The target is a four helix bundle protein from the Parcubacteria group.

Target sequence: MQHEKQGERGQKETLHSYRNLLIWQKAFLIAKEIYKLTELFPKEERYGLISQLRRAGVSVVSNIAEGFSRKTEKEKIQFAVIAFGSAAEIETQLLLAKELQFATKEEFEKTEHLVLEVRKILNSYLLKQRQVKQ

Starting binder sequence: MSIFGKVAKKNIENWAPLIKELGSPFIVEQAIKSAFNVATTREQLEELKEQVEKALEDEENTSNENFKKFLEELLEKTEEKLS

Predicted complex (target, then binder):
């Protein structure tokens, strides 16, 4: 967690400082790629997989930013677990969409790679955290 | 194996390392929520049930107390949703 109490400038810096985190940047790209990818999906999925994937994509990036902004390690871990869950959901929902051929295998590749990478980073972070260790 | 079975199995596998190593109540709660965010229709819940039952037959899973309890709770809740 950053040391963010710097008066008025500190709060402004906190709102933007997570943009320098590689994991946040990858998660933001996942959300953008999901919005692009799901434009290829059948319109019948608007309230199905399209909606679900877009919500999960925003959830990953939002929870990474929220965890970064929190002061306690317990809170940081909780938001990281939520982000991990959203990334895992994207991974399995992409598997389903790909098996249903809503887009080509090539069109899924970038998003699948980014999601796997972020989920593995979150997994490694969580396994190393003192609070979740017995 | 059906596509919905593959999806359910993959979701369970993604959570397994965190549950096996850490297994906090919060982590288990989020894993159960994740499973039901993925399995929403009756057909998907039936496939989830089958995959959980298969996972409970695997000694690599049941030798870990945290993961065994997770699978048992997930099975119970899945059966509740199907009943």
């Amino acid at each position: 967690m950053q040391h963010e109490k710097q008066g008025e400038r500190g709060q402004k810096e906190t709102l933007h400082s997570y943009r320098n985190l590689l994991i946040w940047q990858k998660a933001f790209l996942i959300a953008k790629e999901i919005y692009k990818l799901t434009e290829l999906f059948p319109k019948e999925e608007r309230y199905g997989l399209i909606s679900q994937l877009r919500r999960a994509g925003v959830s990953v990036v939002s929870n990474i930013a929220e965890g970064f902004s929190r002061k306690t390690e317990k809170e940081k871990i909780q938001f990281a677990v939520i982000a991990f869950g959203s990334a895992a959901e994207i991974e399995t929902q992409l598997l389903l969409a790909k098996e249903l051929q809503f887009a080509t295998k090539e069109e899924f590749e970038k998003t699948e790679h980014l999601v796997l990478e972020v989920r593995k980073i979150l997994n490694s972070y969580l396994l190393k955290q003192r609070q979740v260790k017995q | 194996m059906s596509i919905f079975g593959k999806v359910a199995k993959k979701n369970i596998e993604n959570w397994a390392p965190l549950i096996k190593e850490l297994g906090s109540p919060f982590i288990v709660e989020q894993a159960i929520k994740s499973a039901f965010n993925v399995a929403t229709t009756r057909e998907q819940l039936e496939e989830l049930k089958e995959q959980v039952e298969k996972a409970l037959e695997d000694e690599e899973n049941t030798s870990n107390e945290n993961f065994k309890k997770f699978l048992e709770e997930l099975l119970e809740k899945t059966e509740e949703k199907l009943s």

All structures here are models, and the effects on binding are predictions that no experiment has tested.

What does V38L, in the binder's second helix, do to the starting template?

Result: Predicted affinity decreases. Val38 rests against the target's Glu89, whereas the longer leucine meets Gln93 instead. The compact valine appears to fit this polar patch better, and it stays.

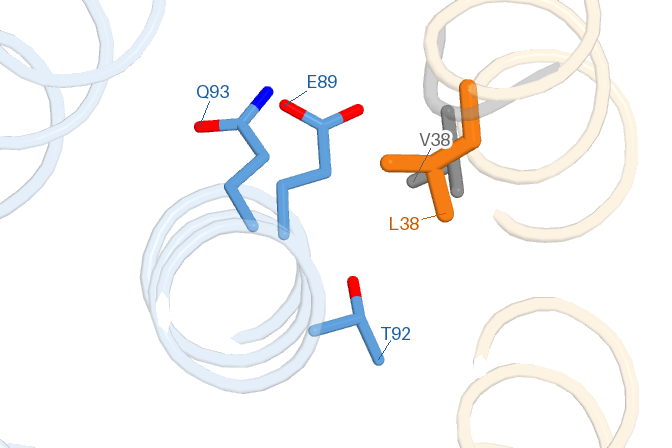
V38L is shown beside target Glu89, Thr92 and Gln93, with the old side chain gray, the new one orange and target residues blue. These views use one predicted model apiece and draw its polar contacts as dashes; the discussion ignores those that don't recur across predictions.

How does I3V, near the start of the first helix, compare?

Result: Predicted affinity is essentially unchanged. Valine keeps isoleucine's contact with target Glu99 and adds Leu96, while binder Lys6 forms a salt bridge to Glu99. The added contacts bring no clear benefit, so the template keeps Ile3.

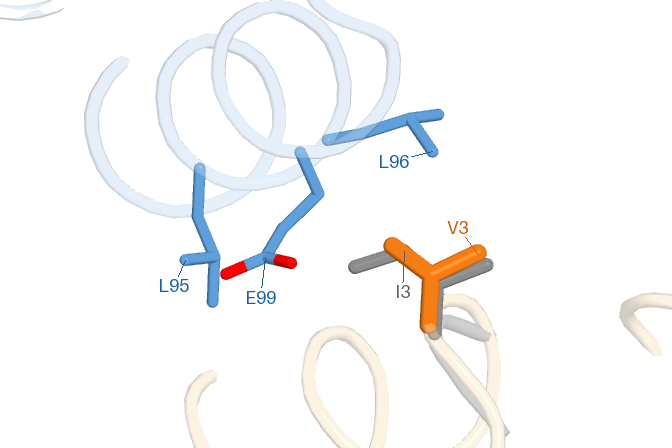
I3V is shown with target Leu95, Leu96 and Glu99.

What happens with L22F, toward the other end of that helix?

Result: It underperforms in silico. Leu22 only grazes target Leu126 and Leu127, while phenylalanine lies against both and reaches Gln129, Arg130 and Lys133. A bulky, nonpolar ring may suit these largely polar surroundings poorly. Leucine stays.

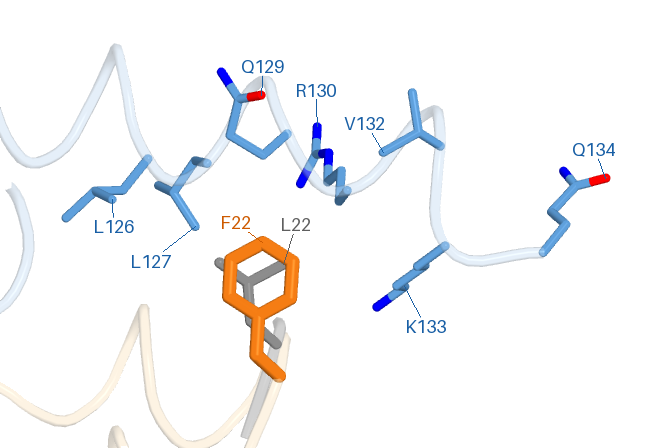
L22F is shown with target Leu126, Leu127, Gln129, Arg130 and Lys133.

And if L18V and L22Y are made together in the first helix?

Result: The predicted loss is large, and both are dropped. Leu18 spans target Phe84, Leu126 and Leu127, but the shorter valine reaches only Phe84. Tyr22 settles against Arg130. Thinner hydrophobic packing and an aromatic ring at 22 could both contribute.

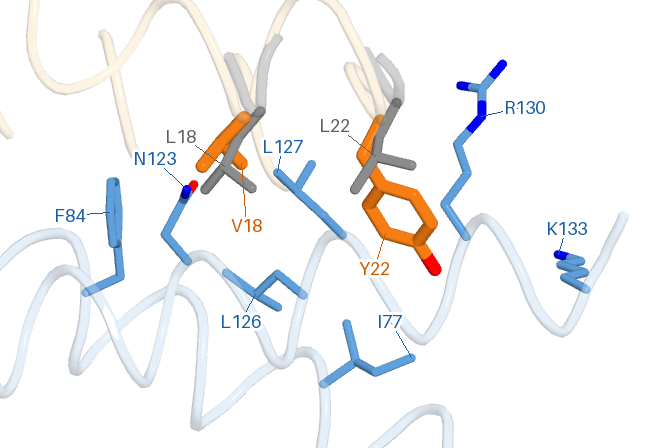
L18V and L22Y are shown with target Phe84, Leu126, Leu127 and Arg130.

What about pairing L22Y with Q30Y in the second helix?

Result: The pair ranks far lower in the predictions, and the template stands. The binder shifts, bringing Tyr22 against target Ile77, Val81 and Leu126. Where Gln30 lay on Val81, Tyr30 meets Ile82 and hydrogen bonds to Ser59. Binder Lys10 loses its salt bridge to target Glu91, and binder Val7 leaves Leu95. Accommodating the rings may disturb the wider interface.

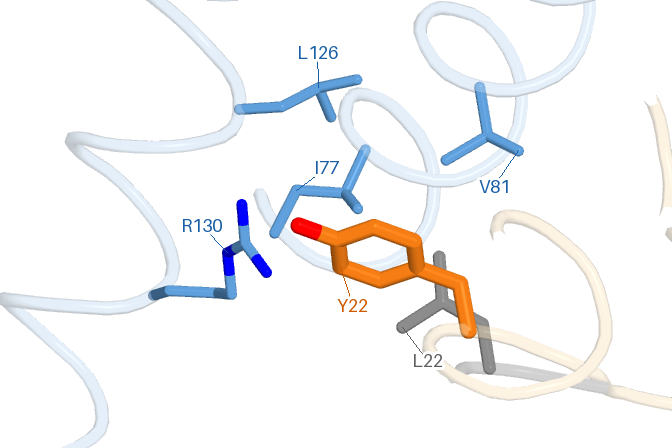
L22Y is shown near target Ile77, Val81, Leu126 and Arg130, with the old binder overlaid on the new pose.

How do F4W in the first helix and S34E in the second fare together?

Result: They are computed to be strongly unfavorable, and neither is kept. Trp4 contacts target Leu96 just as phenylalanine did. Ser34 sat against target Glu89, whereas Glu34 touches Gly85 and brings its negative charge close to Glu89. Binder Val7 also loses Thr92 and Leu95. Repulsion is a plausible cause, though this round cannot separate the substitutions.

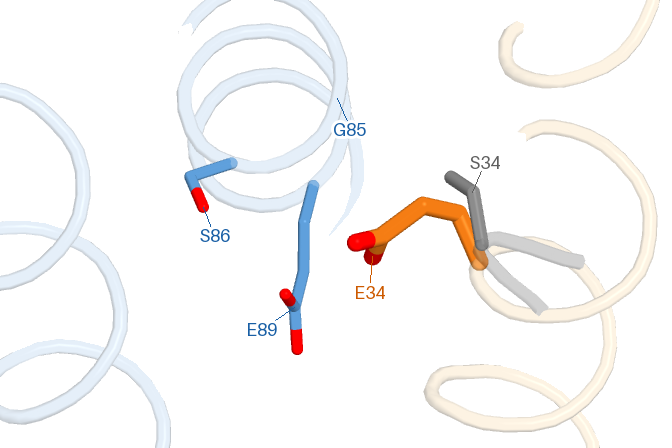
S34E is shown with target Gly85, Ser86 and Glu89.

What does a smaller side chain at 22, L22V, do?

Result: The predicted ranking hardly moves. Valine trades leucine's faint contact with target Leu126 and Leu127 for packing on Arg130. A small nonpolar group seems tolerated here without offering an advantage, so Leu22 remains.

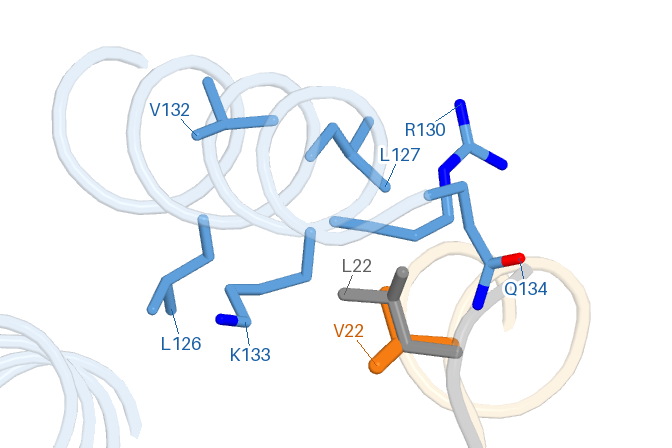
L22V is shown with target Leu126, Leu127 and Arg130.

What follows from F26E, in the second helix?

Result: Predicted affinity decreases sharply. Phe26 covers target Gln78, Val81 and Ile82, while glutamate merely brushes Val81. This mostly hydrophobic patch probably needs the cover of a broad nonpolar side chain and offers little to a charge. Phenylalanine is retained.

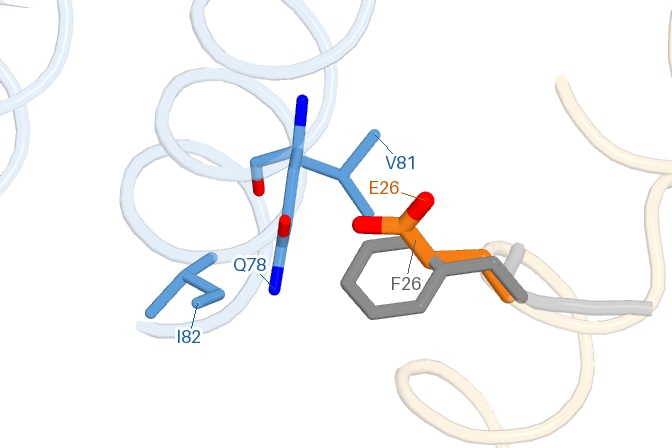
F26E is shown with target Gln78, Val81 and Ile82.

Does N14Q, midway along the first helix, matter?

Result: It is computed to be about neutral. Asn14 hydrogen bonds to target Glu91 and Arg119. Glutamine keeps the Glu91 bond, only packs against Arg119, and reaches Ala88, while binder Lys10 loses its salt bridge to Glu91. Gains and losses may cancel, and the template is unchanged.

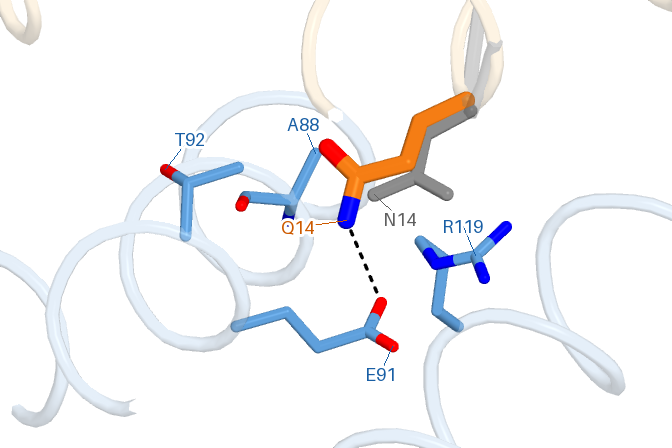
N14Q is shown with target Ala88, Glu91, Thr92 and Arg119.

What about an amide at 22, L22Q?

Result: Predicted affinity increases, and this design becomes the template. In place of leucine's glancing contacts, Gln22 hydrogen bonds to the backbone of target Leu126 and lies against Arg130, although binder Leu18 loses Leu127. Backbone groups at the end of a helix often lack partners, and a flexible amide can supply one, which likely explains the gain.

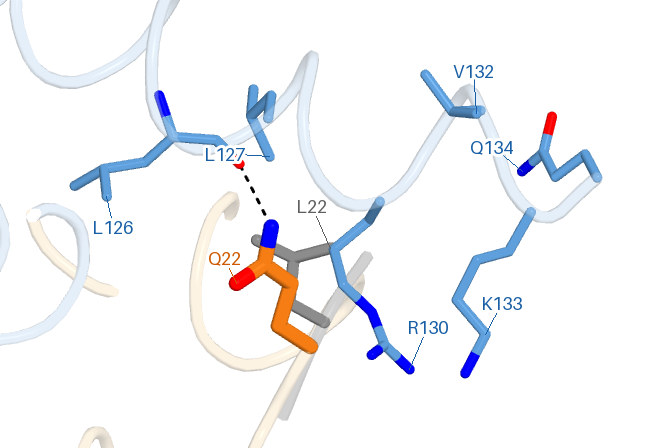
L22Q is shown with target Leu126, Leu127 and Arg130.

How does this template respond to Q44W, in the third helix?

Result: There is a predicted loss, so Gln44 stays. Glutamine just skims target Leu96, and tryptophan finds no lasting contact. Elsewhere, binder Phe4, Lys10 and Val38 lose their packing on target Leu96, Thr92 and Glu89, respectively. The large ring may unsettle the interface indirectly.

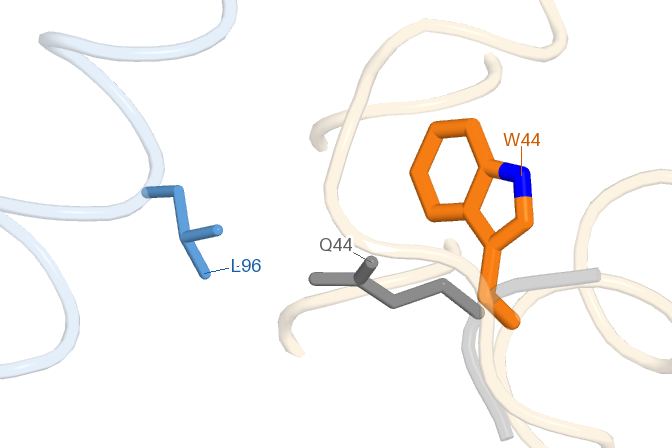
Q44W is shown with target Leu96.

What happens when N11F and N14L replace two asparagines in the first helix?

Result: The pair outperforms the template in silico and takes its place. Phe11 packs on target Thr92, as asparagine did. In the outgoing template Asn14 only rests against Arg119, whereas Leu14 also contacts Ala88 and Glu91. Binder Ser34 gains a hydrogen bond to Glu89. Leucine can pack against the carbon stems of charged side chains, which may help, but the credit belongs to the pair.

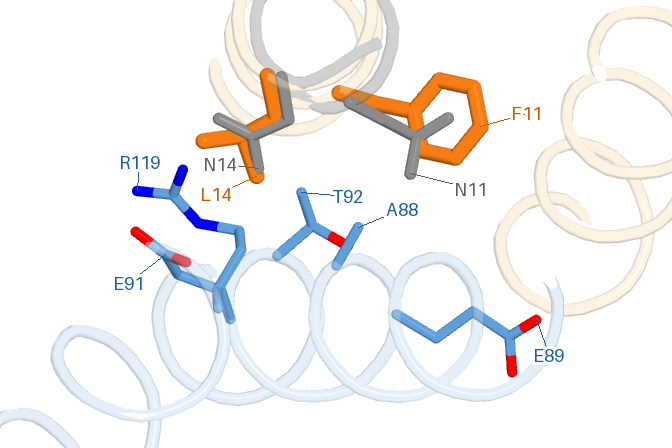
N11F and N14L are shown with target Ala88, Glu91, Thr92 and Arg119.

And if the reversal L14N is combined with Q22F?

Result: The combination is computed to be unfavorable and is set aside. Asn14 hydrogen bonds to target Arg119 but gives up Ala88 and Glu91. Phe22 touches Ile77 and Arg130 but cannot make the backbone hydrogen bonds that Gln22 now forms with Leu126 and Gln129. Either loss could matter.

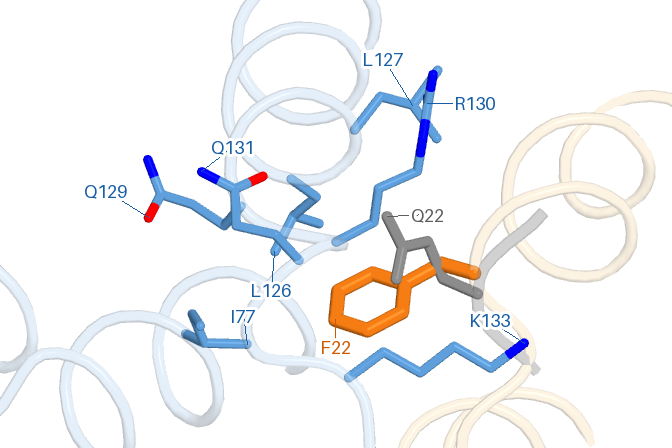
Q22F is shown with target Ile77, Leu126, Gln129 and Arg130.

What do I3L and Q44E, in the first and third helices, do together?

Result: Predicted affinity stays about level, and neither is adopted. Leu3 adds target Leu96 and Leu100 to isoleucine's contact with Glu99, but binder Phe4 loses Leu96, possibly an even trade. Glu44 gives up glutamine's faint touch on Leu96.

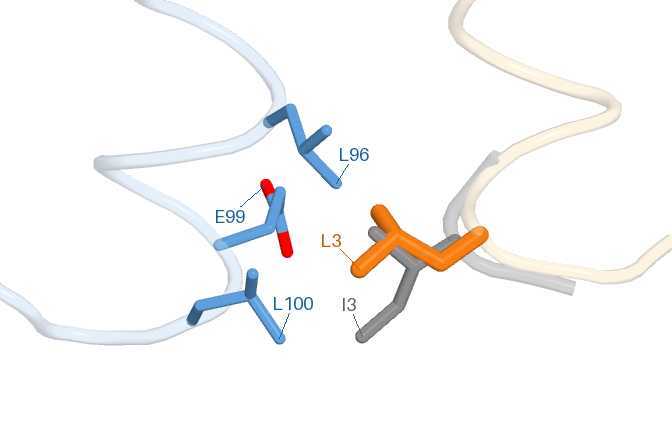
I3L is shown with target Leu96, Glu99 and Leu100.

How does F11Q fare alongside Q44K?

Result: The pair roughly ties with the template in silico and is not carried forward. Gln11 preserves the packing on target Thr92 and adds a hydrogen bond to it. Lys44, like glutamine, only grazes Leu96. The ring at 11 appears dispensable.

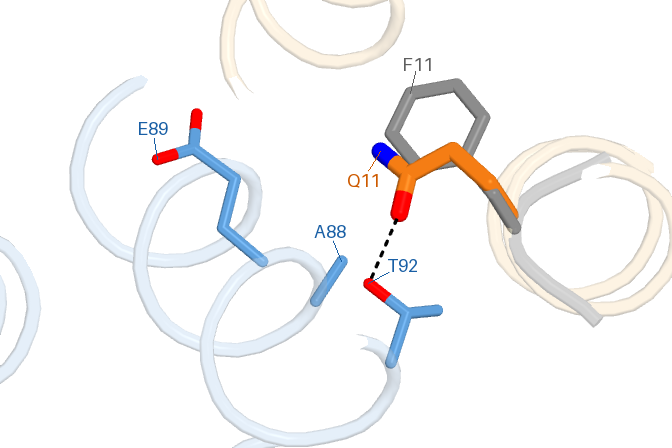
F11Q is shown with target Ala88, Glu89 and Thr92.

What about F11L by itself?

Result: No clear gain or loss is predicted, so Phe11 stays. Leucine keeps target Thr92 and adds Ala88. This tolerance at 11 suggests that Leu14 drove their joint gain, although N14L is never tried alone.

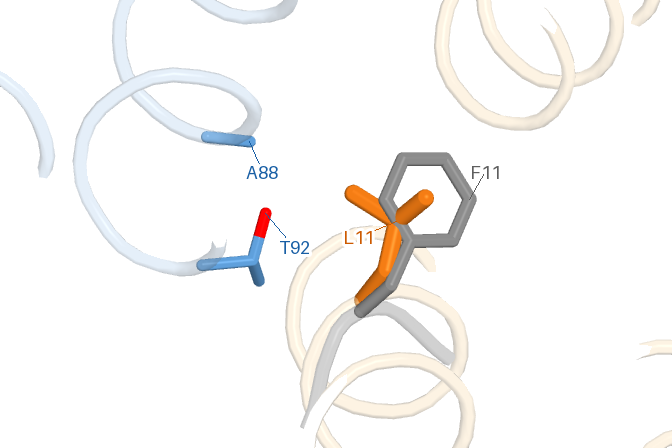
F11L is shown with target Ala88 and Thr92.

The best design overall carries N11F, N14L and L22Q. It ranks far higher than the start in the predictions, and its interface is modeled with confidence.

Final binder sequence: MSIFGKVAKKFIELWAPLIKEQGSPFIVEQAIKSAFNVATTREQLEELKEQVEKALEDEENTSNENFKKFLEELLEKTEEKLS

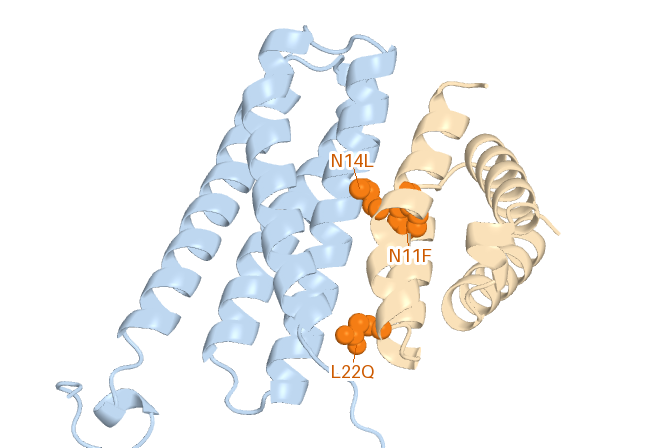
The final complex is shown with the target pale blue, the binder pale orange and the side chains that differ from the start as orange spheres.

What, then, does this target want from a binder? The predictions favor nonpolar cover along its helices: Phe26 over target Gln78, Val81 and Ile82, and probably a full-length leucine at 18 over Phe84 and Leu126 and another at 14 against Ala88, Glu91 and Arg119. Binder Trp15, on Phe84 and Gly85, and Val7, on Thr92, Leu95 and Leu96, extend that cover but are never varied.

Among the polar contacts, the predictions favor glutamine at 22, bonding to the target backbone where its helix ends. The final model also pairs binder Lys6 with Glu99, Lys10 with Glu91, and Ser34 and Asn37 with Glu89. Positions 3 and 11 tolerate several side chains.

The predictions disfavor an aromatic ring at 22, glutamate at 26, leucine in place of Val38 and tryptophan at 44. On evidence from paired substitutions only, they also argue against shortening Leu18, a tyrosine at 30 and an acid at 34 beside target Glu89.